Student: The target is a lysozyme from Streptosporangiaceae, possibly just one domain of it. Its sequence is MIQGIDVSDWQGAIDWSAQAETDMEFAFARATEGDGVVDARFTENWAAMGRSGLVRGAYHVARPDGDPLTQARHFLDTVRLAPGDLAAVEFKRGDALPADRVAAFGRRWCAEVARRCGLRPLVWTHAHFAAEGHCEGLETYPLWITAPGHPMGRPAVPPPWHSWTIHQYAGSPIDLDFFAGTLAELLALGAPDKRAK

The starting binder is an antibody Fv, numbered sequentially along each chain: VH: QVQLVQSGAEVKKPGSSVKVSCKASGYTKIENYIHWVRQAPGQGLEWIGYIIPGLGIIEYNQNFKDKATITADESTNTAYMELSSLRSEDTAFYFCARGRFTLDYWGQGTTVTVSS VL: DIQLTQSPSSLSASVGDRVTMSCKSSQSVYSSYEKVNLLAWYQQKPGKAPKLLIYWASKLDSGVPSRFSGSGSGTDFTLTISSLQPEDIATYYCHQDLDGVTFGGGTKLEIK

Backbone model:
Amino acid sequence: MIQGIDVSDWQGAIDWSAQAETDMEFAFARATEGDGVVDARFTENWAAMGRSGLVRGAYHVARPDGDPLTQARHFLDTVRLAPGDLAAVEFKRGDALPADRVAAFGRRWCAEVARRCGLRPLVWTHAHFAAEGHCEGLETYPLWITAPGHPMGRPAVPPPWHSWTIHQYAGSPIDLDFFAGTLAELLALGAPDKRAK
Amino acid sequence: QVQLVQSGAEVKKPGSSVKVSCKASGYTKIENYIHWVRQAPGQGLEWIGYIIPGLGIIEYNQNFKDKATITADESTNTAYMELSSLRSEDTAFYFCARGRFTLDYWGQGTTVTVSS
Amino acid sequence: DIQLTQSPSSLSASVGDRVTMSCKSSQSVYSSYEKVNLLAWYQQKPGKAPKLLIYWASKLDSGVPSRFSGSGSGTDFTLTISSLQPEDIATYYCHQDLDGVTFGGGTKLEIK
């Protein structure tokens, strides 16, 4: 049973040493949004998460009315993933586009990050957004489902997915996340280790 | 809160070996680093190596690769450093420390004295 | 491995003085992965283990008095004590963890 948290500048300053002294095993921090926004606390959060010994990840907030490759580039210009670091996209905005255009954005963003980093980014979304067809073709990427109204580890899994990877099961005062695998499996979702051991 | 407690002082003859322990308290994270640092009498700090017990990764200072063996027992949250073929110049204070990128928590130190 | 050169090797000052000491690295200690300089400062009092003072070149560790500060980037770093106190008698070490793990030779601080 592996739990974690996710944060952005909205949570203010985080005492990461205190988080490391709990049973939390992983954390995500918002890095970017759209083609130009950098989270005001990302650099602070990222370095502190790395120092804490938690498995760490960074996420991008998708804006489908913009260019997916520009946004993937912006994300990867902001974040350099070390071995075991995770990547994700927050994918809940349709930006008044048809669902198939939104899904095409998601596929292109995820494919570019996968190509450049050697990992498959997690897709954070909620069931209603996915059920409306916004996530077609994304089922090959691990699902980070937000479902705070469901018991931990028992979210409803929307199409096109058949299973979930991370369940965001609470949102106050901080987002709480659950991963049903082992720590080794969680690290394996991250950037590959290219160094000889 | 993290505390590192080391085993007691050792007096050894040249040619023998010594094994120093370092027991950590608190929550274990998969990327916790346990370092070993030497300080000869009147001298500065010298890094020996580290182990990441959760990943099974060990790195050595090249100067200590044939002198020190670092191990860990995750079930007891204890790291070990064994020094082999002891010589008088191995007489030093030996510290364990925990931290990634920085040495945040330090053990109290273990004196190893090598004399005939 | 990155080598660290500290200067001066010893330093004598009066209570209330502003004290500075230097750490120079043989190459940059900046991590593009962490987006910080992986340089730290430690205080060691006689007979005691070292204690972390400053991390990432300039961040104060919890519980460290505000008279301590760190500055610098790239290869040149400074530890400053704005108003020296009697309890600051110690040897100070810089440390890097970017390429290998190394310490500077130390600066021994004494009170006149």

Where does it sit?

Tutor: Across helices and loops bearing the target's A47, R51, G53 and R80, reaching to L187 and R195. All structures and binding effects here are computed, and none has been tested experimentally.

Student: Suppose someone swapped in heavy E31I with light Y33F and E34L. Would that be an upgrade?

Tutor: No, a large predicted downgrade. Originally, heavy E31 rests against the target's G53, light Y33 hydrogen-bonds to W46 and R80, and light E34 pairs with R56. The mutant cannot be placed reliably, so no single mutation can be blamed.

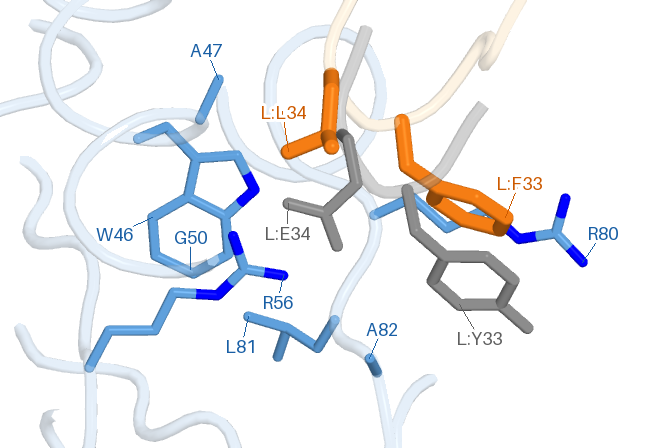
Light Y33F and E34L overlaid on the earlier pose, with old side chains gray, new ones orange, and target residues including W46, R56 and R80 blue. Dashes in these pictures mark polar contacts in a single prediction; the text counts only contacts that most of the models share.

Student: Before I order heavy Y27N, I30F and G56P, do they hurt binding?

Tutor: Yes, predicted binding suffers badly. In CDR-H1, Y27 lay along the target's E21, T22 and D23, whereas asparagine only grazes A20 and E21. F30 loses isoleucine's contact with L183 and L187, and position 56 stays unengaged. The lost packing may explain the drop.

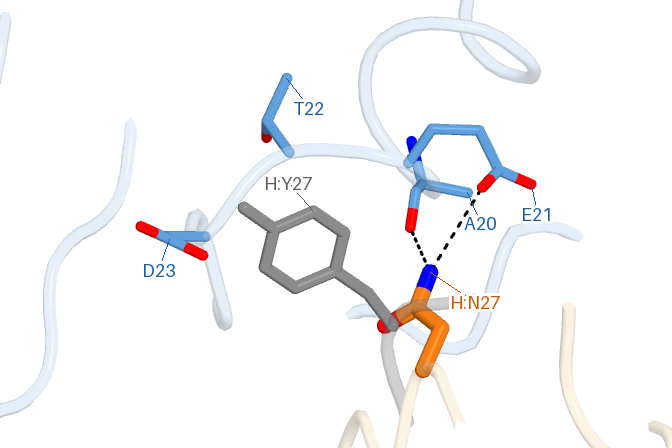
Heavy Y27N beside target A20, E21, T22 and D23.

Student: Estimate whether heavy I30P and F101Y with light S31D improve, impair or maintain binding.

Tutor: They likely maintain it. Heavy P30 nestles against the target's E25, V55 and L183, Y101 adds a hydrogen bond to R56, and light D31 gains a salt bridge to R80. Lost hydrogen bonds to G50 and R51 may offset this, as may heavy E31 approaching the like-charged target D85.

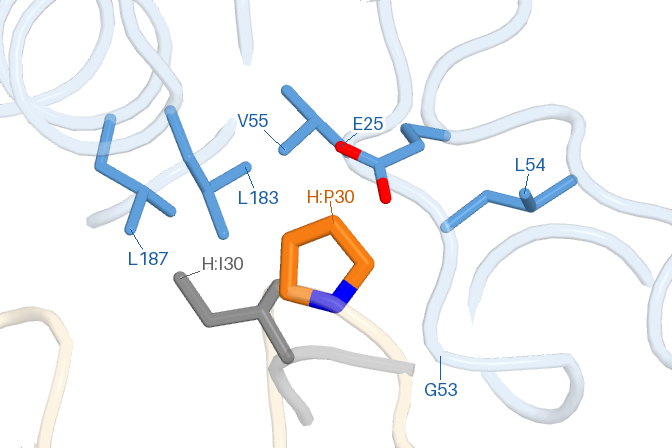
Heavy I30P near target E25, V55, L183 and L187.

Student: Would heavy F101Y with light Y33F and D61E be an upgrade?

Tutor: No, the prediction is far worse. Heavy F101 leaned on the target's R51, light D61 brushed it, and light Y33 hydrogen-bonded to R80, which phenylalanine's side chain cannot do. With no dependable model of this complex, the cause stays open.

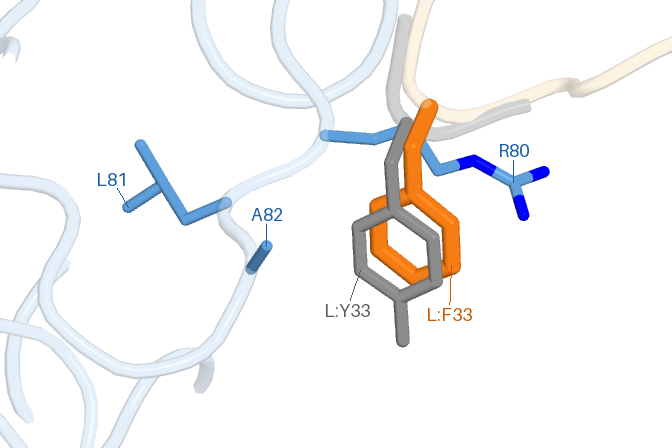
Light Y33F beside target R80, L81 and A82.

Student: Do heavy Y27A and L55S with light E34Y hurt?

Tutor: Yes, severely, the prediction says. They remove the heavy-chain ring beside the target's E21 to D23, a leucine skimming L187, and the light-chain charge paired with R56. No trustworthy arrangement emerges to separate those effects.

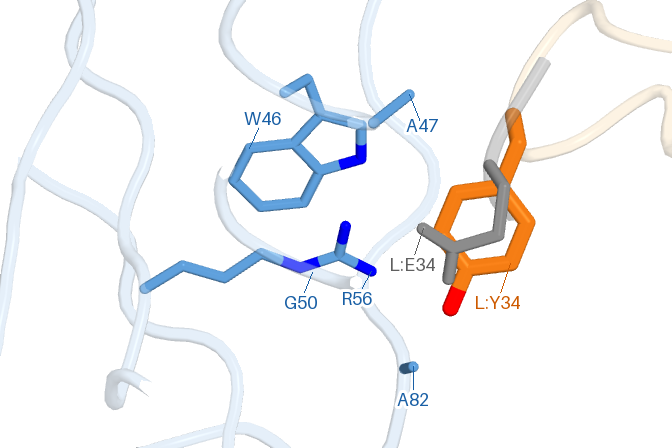
Light E34Y overlaid on the earlier pose near target W46, A47 and R56.

Student: What is your estimate for heavy G56L and I58L with light V36L?

Tutor: Binding likely holds level. Neither CDR-H2 position engages the target before or after, and light L36 meets A47 more faintly than valine did. Light D61 gains a salt bridge to the target's R51 while heavy E59 loses one to R195. The starting design remains the incumbent.

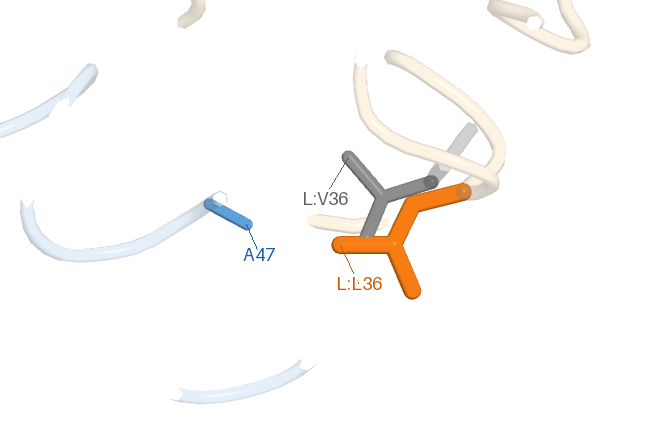
Light V36L beside target A47.

Student: Suppose we swap in heavy E31I, F101Y and T102S. An upgrade?

Tutor: Yes, a predicted upgrade, and the new incumbent. Where E31 merely touched the target's G53, I31 makes a backbone-to-backbone hydrogen bond with it and also contacts V55, a surface that plausibly suits a nonpolar side chain. In CDR-H3, Y101 keeps R51, adds G50 and hydrogen-bonds to R56, although S102 gives up threonine's bond to R51. The credit belongs to the set.

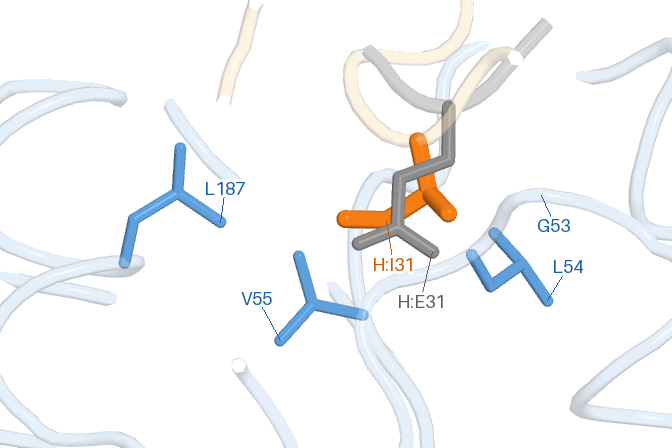
Heavy E31I near target G53, L54, V55 and L187.

Student: Before I order heavy I57E and light E34D on top of that, do they hurt?

Tutor: Yes, predicted binding suffers. Heavy I57 lay against the target's P83 and D193, and glutamate loses both, perhaps repelled by the aspartate. Light D34 preserves the salt bridge to R56, but heavy I31, Y101 and E59 lose their polar links to the target.

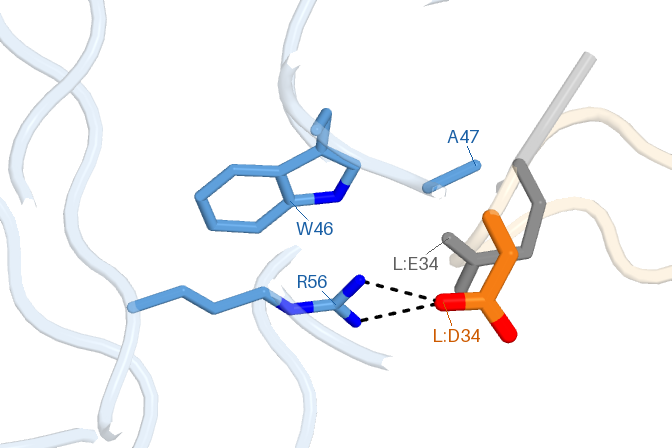
Light E34D near target W46, A47 and R56.

Student: Estimate the effect of heavy E59D with light S32R and D61Q.

Tutor: Likely little change. Heavy D59 still pairs with the target's R195, and light position 32 remains out of contact. Light Q61 trades a salt bridge to R51 for a hydrogen bond, and heavy D104 loses its own bridge there, so that arginine seems to tolerate fewer charged partners. The incumbent stays.

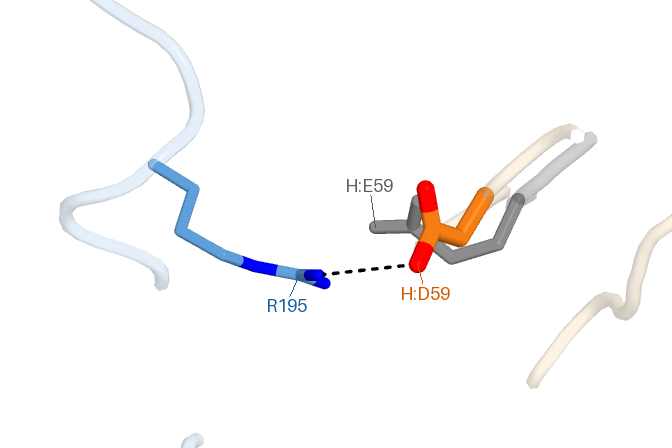
Heavy E59D beside target R195.

Student: Would heavy Y27K and R100V be an upgrade?

Tutor: No, a steep predicted downgrade, with no credible placement on the target. In the incumbent, Y27 makes no lasting contact, while R100 lies against the target's G50, close to the like-charged R56. Those contacts hardly explain the drop; either residue might support its loop's shape.

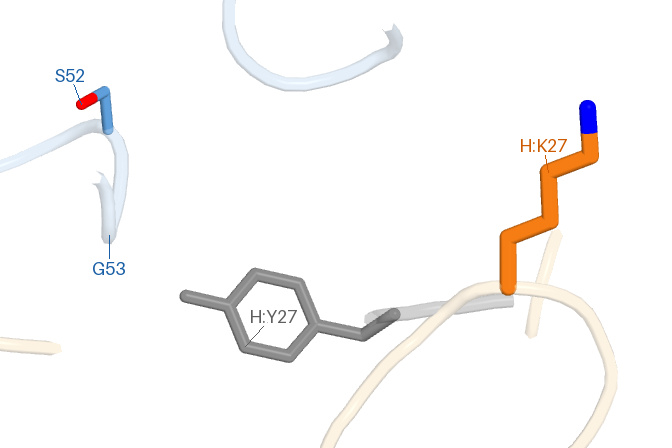
Heavy Y27K overlaid on the earlier pose near target S52 and G53.

Student: Do heavy I30P and light Y33F hurt?

Tutor: No, they are predicted to help, and this mutant becomes the incumbent. Heavy P30 exchanges the target's L187 for E25, V55 and L183. Light Y33 was by now only resting against R80, and phenylalanine spreads across T78, V79 and R80. Both earlier mutants containing Y33F fared badly, so its effect appears to depend on the accompanying residues.

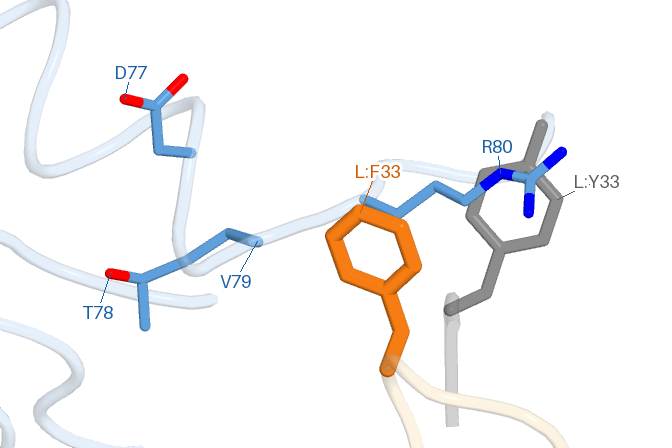
Light Y33F beside target D77, T78, V79 and R80.

Student: What do you estimate for heavy P30K and E59W?

Tutor: They likely impair binding greatly. A long, charged lysine replaces the compact ring beside the target's V55 and L183, and tryptophan cannot form the salt bridge to R195. Either could matter, but the modelled complex is too uncertain to tell.

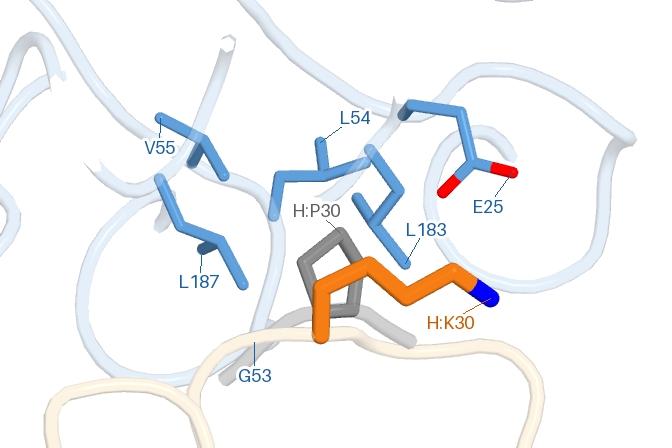
Heavy P30K near target E25, V55 and L183.

Student: Suppose someone swapped in heavy G54V with light S31D and E34L. An upgrade?

Tutor: Yes, a predicted upgrade, so all three carry forward. Heavy G54 scarcely reached the target's L187, whereas valine supplies a nonpolar side chain against both L183 and L187. In CDR-L1, D31 pairs with R80 where serine was idle, and L34 settles against A47. E34 had already lost its salt bridge to R56, which may have made it cheap to replace.

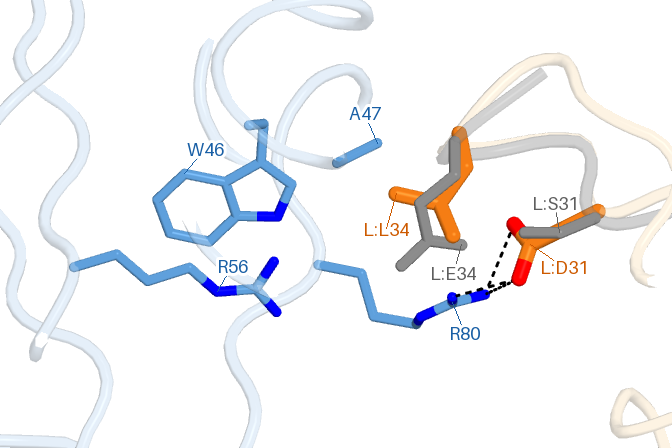
Light E34L and S31D near target W46, A47, R56 and R80.

Student: Before I order heavy K29P and G56D, do they hurt?

Tutor: No, they are predicted to be essentially neutral. K29 hydrogen-bonded to the target's backbone at A20, T22 and M24, while proline retains only a contact with G53. Heavy Y27 picks up a hydrogen bond to A20, possibly compensating, and position 56 still sits clear. The incumbent stays.

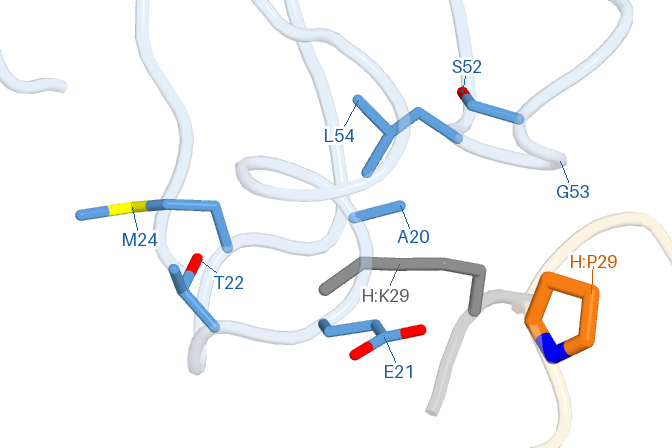
Heavy K29P near target A20, T22, M24 and G53.

Student: Which design comes out best overall?

Tutor: The one with heavy I30P, E31I, G54V, F101Y and T102S, plus light S31D, Y33F and E34L. It is predicted to bind far better than the start, with a confidently modelled interface: VH: QVQLVQSGAEVKKPGSSVKVSCKASGYTKPINYIHWVRQAPGQGLEWIGYIIPVLGIIEYNQNFKDKATITADESTNTAYMELSSLRSEDTAFYFCARGRYSLDYWGQGTTVTVSS VL: DIQLTQSPSSLSASVGDRVTMSCKSSQSVYDSFLKVNLLAWYQQKPGKAPKLLIYWASKLDSGVPSRFSGSGSGTDFTLTISSLQPEDIATYYCHQDLDGVTFGGGTKLEIK

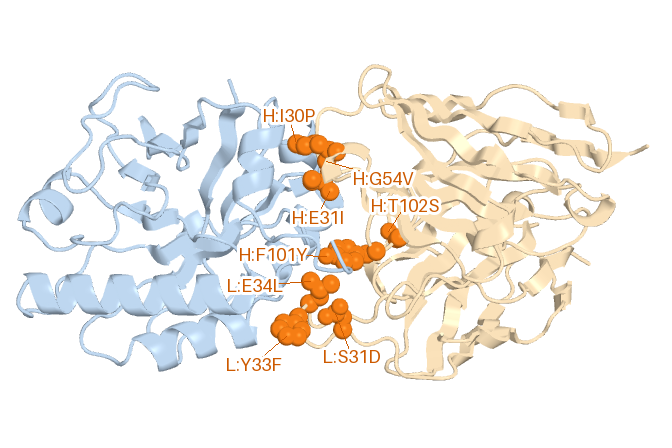
The final complex, target pale blue and binder pale orange, with side chains that differ from the start as orange spheres.

Student: So what does this target want from a binder?

Tutor: The predictions favor compact nonpolar side chains at heavy 30, 31 and 54 against the target's G53, V55, L183 and L187, with heavy L55 and I57 covering P83. They also favor light F33 along T78 to R80 and light L34 against A47.

The target's arginines suit acidic partners: light D31 for R80, heavy E59 or D59 for R195, and heavy D104 and light D61 for R51. Heavy Y101 and light Y55 and W56 add aromatic packing around R51, with Y101 also hydrogen-bonding to R56. Heavy K29 ties into the target's backbone, though it appears replaceable.

Be wary of replacing heavy Y27 or R100, of phenylalanine or lysine at heavy 30, of glutamate at heavy 57, and of tryptophan at heavy 59. Each appeared only in combinations predicted to bind worse, so the individual blame is uncertain. Judge a mutation together with its neighbors, since the same change can appear in both favored and disfavored designs.